# Nanobody variants against the aprataxin-like protein of Schizosaccharomyces pombe

The starting design is a nanobody whose three CDR loops rest on a largely helical face of the aprataxin-like protein. All structures and binding outcomes here are computational predictions, and none comes from an experiment.

Target sequence: MSVHKTNDAFKVLMNSAKEPIVEDIPKKYRKQSFRDNLKVYIESPESYKNVIYYDDDVVLVRDMFPKSKMHLLLMTRDPHLTHVHPLEIMMKHRSLVEKLVSYVQGDLSGLIFDEARNCLSQQLTNEALCNYIKVGFHAGPSMNNLHLHIMTLDHVSPSLKNSAHYISFTSPFFVKIDTPTSNLPTRGTLTSLFQEDLKCWRCGETFGRHFTKLKAHLQEEYDDWLDKSVSM

Starting design: QLQLVETGGGLVKPGGSLRLSCVVSGFASIFYKEAWVRQAPGKELEWVSSIGSGTSRIYYEDSVKGRFTISTDNAKNTLYLQMSSLKPEDTAVYYCARVNIFNNKIVYWGQGTQVTVSS

Computed backbone of the complex, before any changes:
Amino acid sequence: MSVHKTNDAFKVLMNSAKEPIVEDIPKKYRKQSFRDNLKVYIESPESYKNVIYYDDDVVLVRDMFPKSKMHLLLMTRDPHLTHVHPLEIMMKHRSLVEKLVSYVQGDLSGLIFDEARNCLSQQLTNEALCNYIKVGFHAGPSMNNLHLHIMTLDHVSPSLKNSAHYISFTSPFFVKIDTPTSNLPTRGTLTSLFQEDLKCWRCGETFGRHFTKLKAHLQEEYDDWLDKSVSM
Amino acid sequence: QLQLVETGGGLVKPGGSLRLSCVVSGFASIFYKEAWVRQAPGKELEWVSSIGSGTSRIYYEDSVKGRFTISTDNAKNTLYLQMSSLKPEDTAVYYCARVNIFNNKIVYWGQGTQVTVSS
Repeated sequence: MSVHKTNDAFKVLMNSAKEPIVEDIPKKYRKQSFRDNLKVYIESPESYKNVIYYDDDVVLVRDMFPKSKMHLLLMTRDPHLTHVHPLEIMMKHRSLVEKLVSYVQGDLSGLIFDEARNCLSQQLTNEALCNYIKVGFHAGPSMNNLHLHIMTLDHVSPSLKNSAHYISFTSPFFVKIDTPTSNLPTRGTLTSLFQEDLKCWRCGETFGRHFTKLKAHLQEEYDDWLDKSVSM
Repeated sequence: QLQLVETGGGLVKPGGSLRLSCVVSGFASIFYKEAWVRQAPGKELEWVSSIGSGTSRIYYEDSVKGRFTISTDNAKNTLYLQMSSLKPEDTAVYYCARVNIFNNKIVYWGQGTQVTVSS
């Protein structure tokens, strides 16, 4: 019997929630490292429902475990760059950085704003959303293929499961795409950030290490932001 | 709440230099660009320079090209304008501005800093 292949066994493992996310990988990828889970999107984007845009150069895909209400990944299809570390991309591959920024600001902006409205509220204007979307790389990504995070600021998501998730997107570990090369962190120097007290990114309130209290607070902050943004 | 605070203005003789600074508090957005704008006495607001987020695209008004340099320091959340070879016609209140990239509207700006170029 495939005792460990049942959806119920996998769901129980996922509900224990204290480990790096271990995903139920499609059969096509069982023989590959989970760190290569994003590879399929740049190889065969046409085959995946969570891909919302692709061309010869890039793929825009929904993160399967979003850490905010909207969480997209923009990925280069260039086989020479997809395995280069994001800090090296930011420092030494400025033409790719500028290309990705140009996609976000231009050809993809409409898709991104439409997706944000679908995930958050149809009443949100582009102006409100311009102040509520962040774009950046993780300084130490867990997945091998280069992926630029495009996400809303809220961090209101069932898939935000621990302090490390939150800190990775709300600290200097999240390197904004507009960071000048002189301000880039050194690889491997940010691990102490994950020991720091939790702090709300919006209002600054601190929660020590009480992740559950932070999550409830983030919901309240989102509700407040949404109310103010749609009542304009 | 986003705040933009300009400093570094003052009185300077023609040919002199100043460096304006703008400390930006609040969230930076890829959908905005940073800009310096100025208003001389009795004149309309005019663009001086802008710099795009996440790109090296920089624009200068023709009258300041080669004399002024815009730059950023994200570690200090600061936008700069290095001004050299200053002329009396550069006399104005200078504002740091955040500009929507889709329609070029100024969405935030500070209180301004006075630059006076006079013998």

Residues are numbered sequentially along each chain, without an antibody numbering scheme. In CDR1, Ile30 and Phe31 cover a hydrophobic patch that includes target Val104, Phe113 and Val135, while Phe27, Ser29 and Tyr32 gather around target Cys130 and Asn131. Thr55 of CDR2 lies on target Val101, and Phe102 of CDR3 on target Ser109 and Phe113. Each step is compared with the parent, the best design so far.

## The CDR3 tip and CDR2

The first step changes phenylalanine 102 to valine and asparagine 103 to histidine, and predicted binding is weaker. Val102 no longer reaches target Phe113, His103 has no stable partner, and Tyr32 loses its hydrogen bond to target Asn131. The shorter side chain at 102 is a plausible cause, though neither edit is tested alone. Both are dropped.

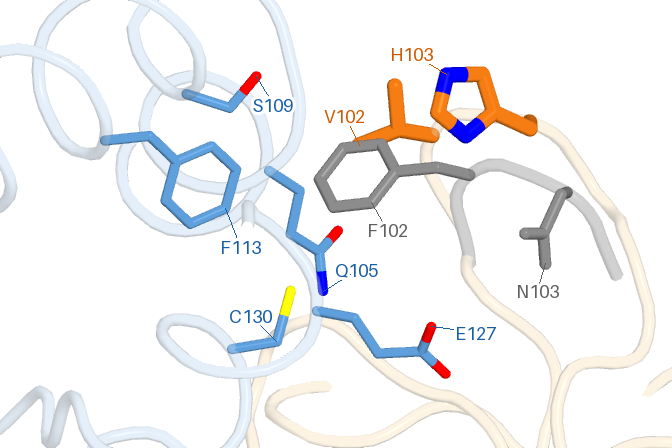
Phenylalanine 102 to valine and asparagine 103 to histidine, with old side chains gray, new ones orange, and target residues including Ser109, Phe113 and Glu127 blue. In every panel, a dashed line is a polar contact in that particular model; some don't hold up in repeat predictions, and the text doesn't count them.

Changing serine 53 to proline, glycine 54 to valine and phenylalanine 102 to leucine leaves predicted affinity about the same. Val54 gains packing against target Asp178, while Leu102 keeps target Phe113 but gives up Ser109. Gains and losses may cancel, and the parent stays.

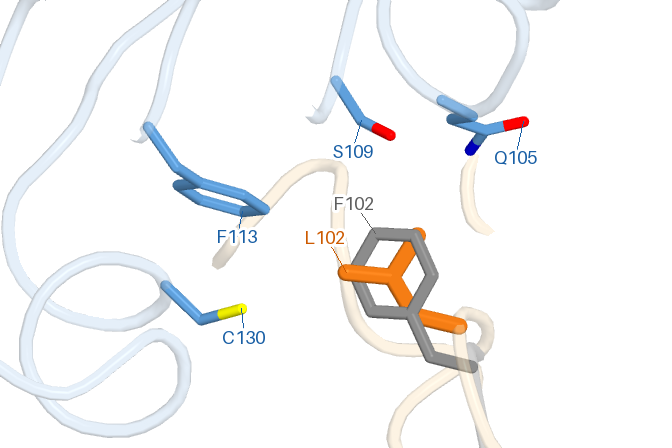
Phenylalanine 102 to leucine, beside target Ser109 and Phe113.

With glycine 54 to isoleucine alone, predicted binding is essentially unchanged. Isoleucine lies against target Glu98 and Val101, where glycine only grazed the surface. The added contact brings no evident benefit, and the edit is not kept.

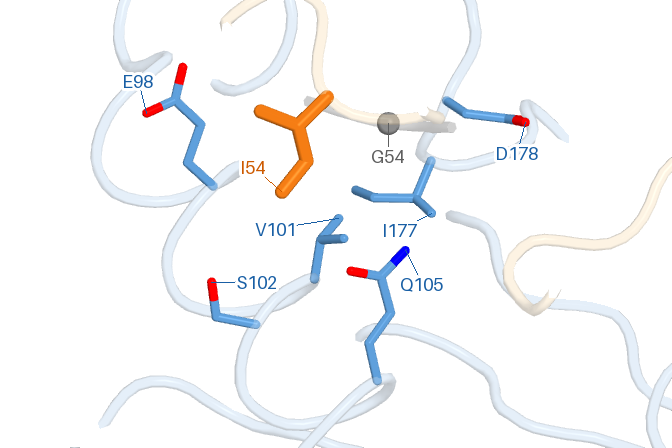
Glycine 54 to isoleucine, near target Glu98, Val101 and Asp178.

Together, alanine 28 to serine, glycine 52 to threonine and glycine 54 to valine are predicted to stabilize the complex. Val54 fills the space between target Val97, Glu98, Val101 and Asp178, whereas Ser28 remains peripheral and Thr52 makes no lasting contact. This points to valine, but its earlier appearance gave no net gain, so the accompanying edits may matter. All three enter the parent.

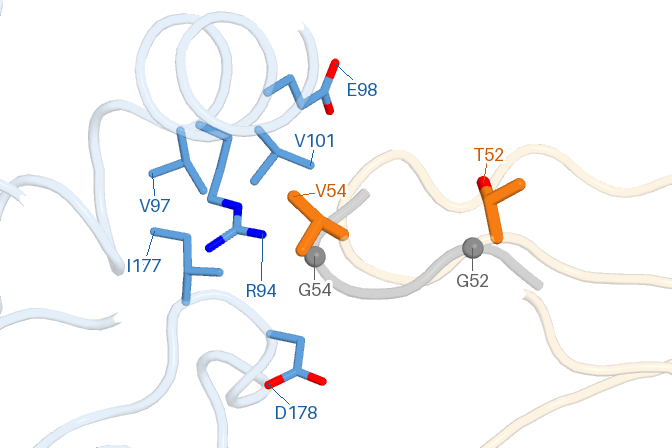
Glycine 54 to valine and glycine 52 to threonine, with target Val97, Glu98, Val101 and Asp178.

The next step changes valine 54 to glycine, arginine 57 to lysine and phenylalanine 102 to methionine, and predicted affinity is much lower. Gly54 only brushes the residues that valine covered. Position 57 has no stable contact in either form, and Met102 retains target Ser109 and Phe113, so losing valine is the likeliest cause. The parent is retained.

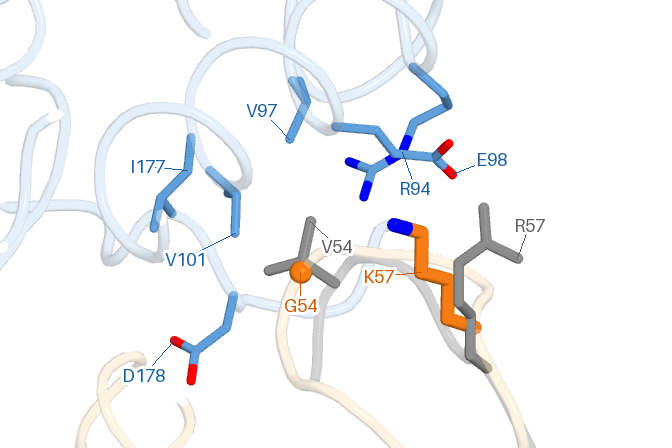
Valine 54 to glycine and arginine 57 to lysine, with target Val97, Glu98, Val101 and Asp178.

## Around target Glu127 and Cys130

Asparagine 100 to isoleucine makes predicted binding slightly stronger. Asparagine scarcely met target Glu127 and Cys130, whereas isoleucine rests against both, which suggests that a nonpolar side chain fits this spot somewhat better. The edit is carried forward.

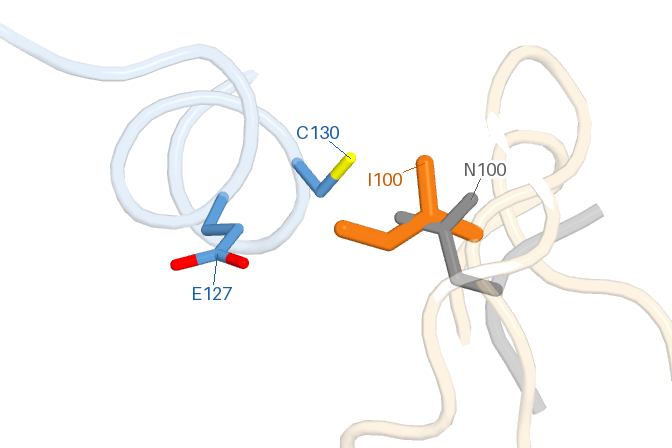
Asparagine 100 to isoleucine, beside target Glu127 and Cys130.

Pairing isoleucine 30 to valine with isoleucine 100 to tyrosine has little effect on predicted affinity. The smaller Val30 keeps its backbone hydrogen bond to target Gln105 but trades target Val104, Val135, Ile177 and Asp178 for Val101. Tyr100 preserves the packing at its position and adds a hydrogen bond to target Asn131, perhaps compensating. Neither edit is kept.

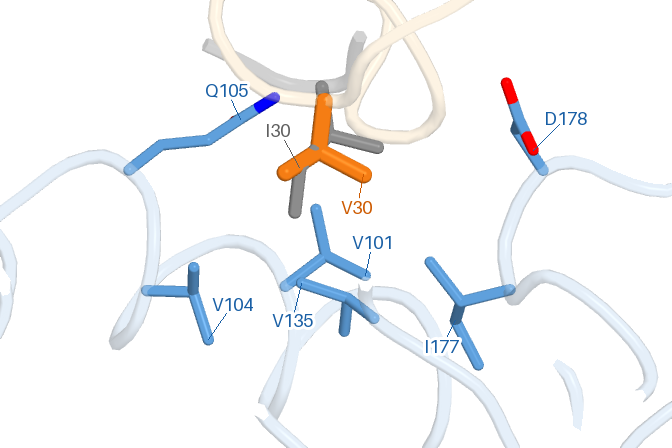
Isoleucine 30 to valine, among target Val101, Val104, Val135 and Ile177.

## Around target Gln105, Ser109 and Asp178

Predicted binding holds about level with threonine 52 to asparagine, serine 53 to proline and phenylalanine 102 to arginine. Asn52 forms a hydrogen bond to target Gln105 as position 53 loses its own. Arg102 replaces aromatic packing on target Phe113, Asn126 and Cys130 with a hydrogen bond to Ser109. These exchanges appear to balance, and the parent stands.

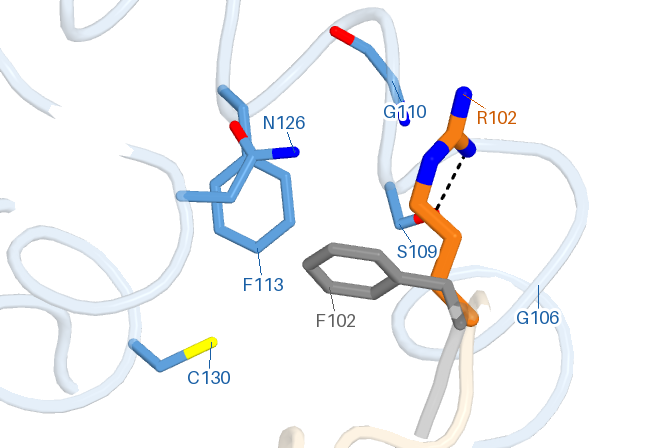
Phenylalanine 102 to arginine, near target Ser109, Phe113, Asn126 and Cys130.

Serine 28 to threonine, valine 54 to isoleucine and phenylalanine 102 to arginine are jointly predicted to destabilize the complex. Thr28 loses the hydrogen bond that serine made to target Asp178. Ile54 adds contact with target Glu98 and Arg102 engages target Ser109 and Phe113, but Ile30 leaves target Val104, Val135 and Ile177. Extra bulk at 28 or 54 may displace CDR1. The edits are dropped.

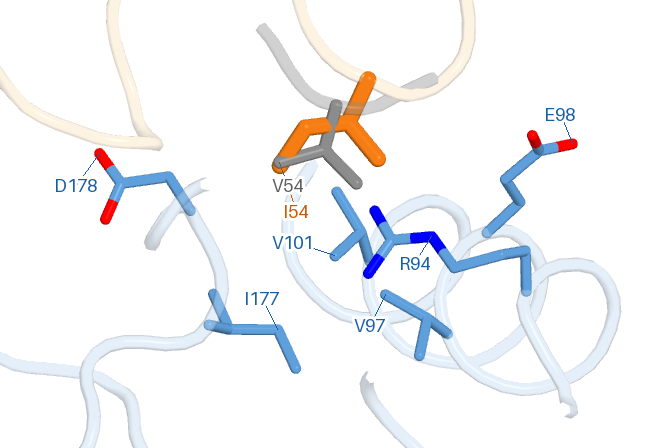
Valine 54 to isoleucine, with target Glu98, Val101 and Asp178.

When the edits are just serine 53 to proline and phenylalanine 102 to arginine, predicted affinity is higher. Pro53 keeps the backbone hydrogen bond to target Gln105. Arg102 bonds to target Ser109 while still lying against Phe113, as a long side chain with a polar tip can. Neither edit can be credited alone, but the earlier variant with this pair and Asn52 suggests that asparagine offsets their benefit. Both join the parent.

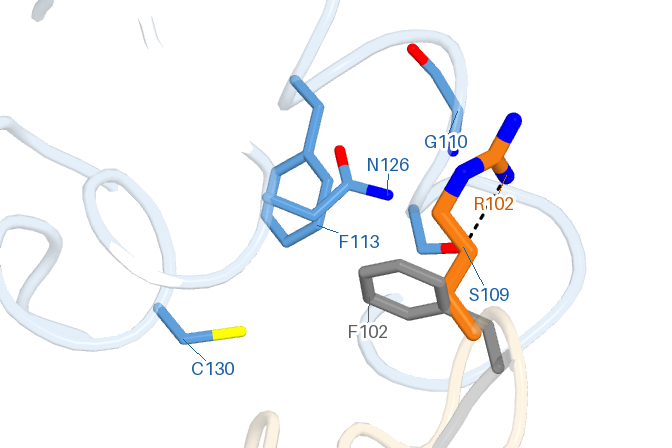
Phenylalanine 102 to arginine, with target Ser109, Gly110 and Phe113.

## CDR1, CDR2 and the interface rim

Threonine 55 to isoleucine with tyrosine 108 to serine makes no clear difference to predicted binding. Ile55 still covers target Glu98, Val101 and Ser102 but loses the hydrogen bond to Gln105. Ser108 gives up tyrosine's bonds to target Glu127 and Asn131. These bonds seem dispensable, perhaps because water can replace them. The parent is unchanged.

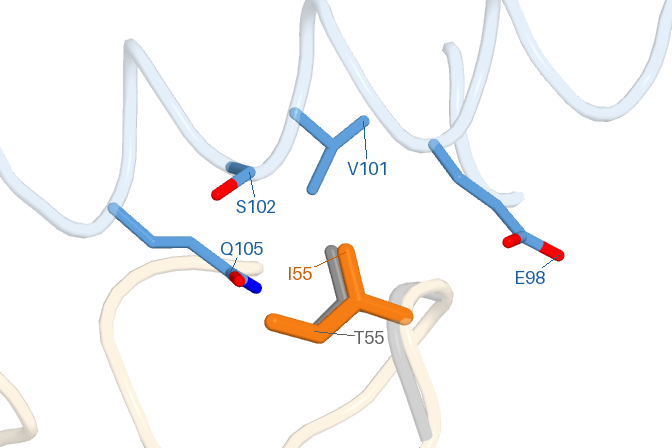
Threonine 55 to isoleucine, beside target Glu98, Val101, Ser102 and Gln105.

After changing phenylalanine 27 to valine and serine 29 to isoleucine, predicted binding is weaker. Val27 loses the ring's packing against target Asn131 and Leu153, and Ile29 lacks the hydroxyl that bonded to the backbone of target Cys130. Neighboring Ile30 also slips off target Val104 and Val135. Either edit could be responsible, and neither is kept.

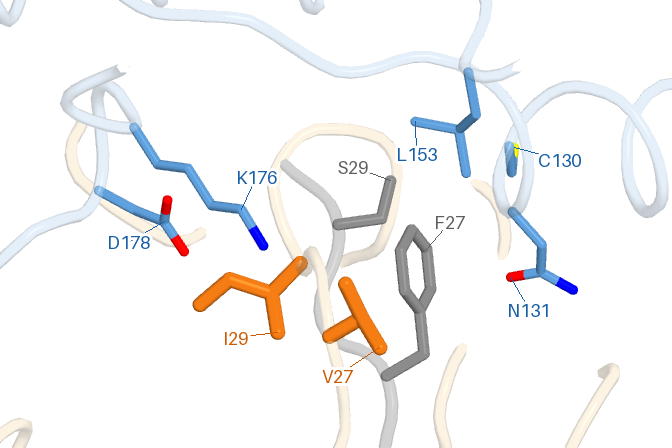
Phenylalanine 27 to valine and serine 29 to isoleucine, with target Cys130, Asn131 and Leu153.

Valine 54 to histidine is predicted to destabilize the complex greatly. Histidine touches target Val101 and Asp178 just as valine does, so its own contacts do not explain the drop. However, Ile30 loses target Val104 and Asp178, and Phe31 loses target Val135, hinting that the larger, more polar ring disturbs CDR1. Valine stays.

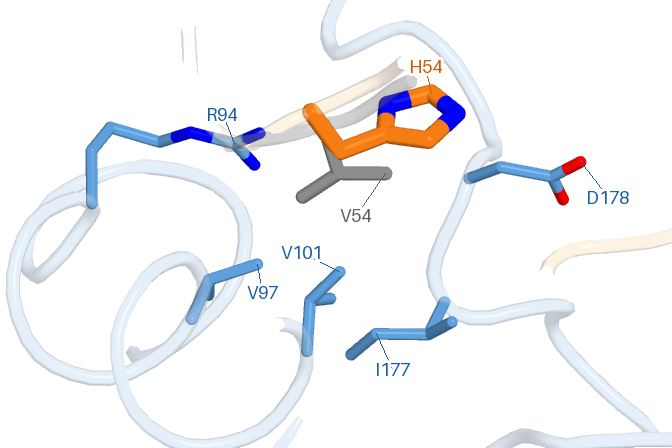
Valine 54 to histidine, near target Val97, Val101 and Asp178.

Arginine 57 to asparagine gives a predicted affinity close to the parent's. Neither side chain holds a contact with the target here, consistent with a tolerant position. The edit is not adopted.

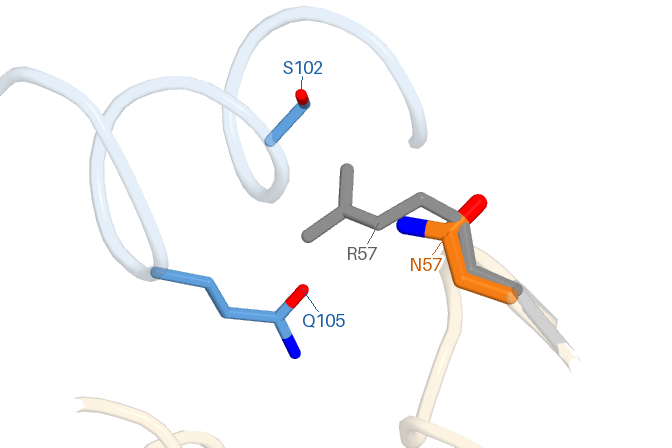
Arginine 57 to asparagine, with target Ser102 and Gln105.

## The whole interface

The best design carries Ser28, Thr52, Pro53, Val54, Ile100 and Arg102. Its predicted binding is much stronger than that of the starting design, and its interface is modelled with confidence.

Best design: QLQLVETGGGLVKPGGSLRLSCVVSGFSSIFYKEAWVRQAPGKELEWVSSITPVTSRIYYEDSVKGRFTISTDNAKNTLYLQMSSLKPEDTAVYYCARVIIRNNKIVYWGQGTQVTVSS

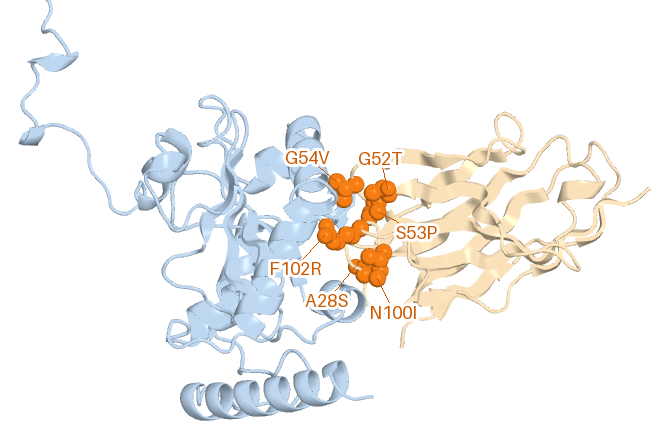
The whole complex, with the target pale blue, the binder pale orange and side chains that differ from the start as orange spheres.

The predictions favor a binder that keeps hydrophobic Ile30 and Phe31 seated around target Val104, Phe113 and Val135, supported by an aromatic ring at 27 and a small hydrogen-bonding residue at 29. In CDR2, they favor compact valine at 54, against target Val101 and Asp178. In CDR3, isoleucine at 100 helps slightly, and arginine at 102, spanning target Ser109 and Phe113, is favored together with proline at 53 when threonine occupies 52. Binder positions 55, 57 and 108 tolerate the isoleucine, asparagine and serine tried there, respectively.

The clearest thing to avoid is histidine at 54. On the less direct evidence of combined edits, the predictions also disfavor glycine at 54, valine at 102, and changes that pull CDR1 off its hydrophobic patch.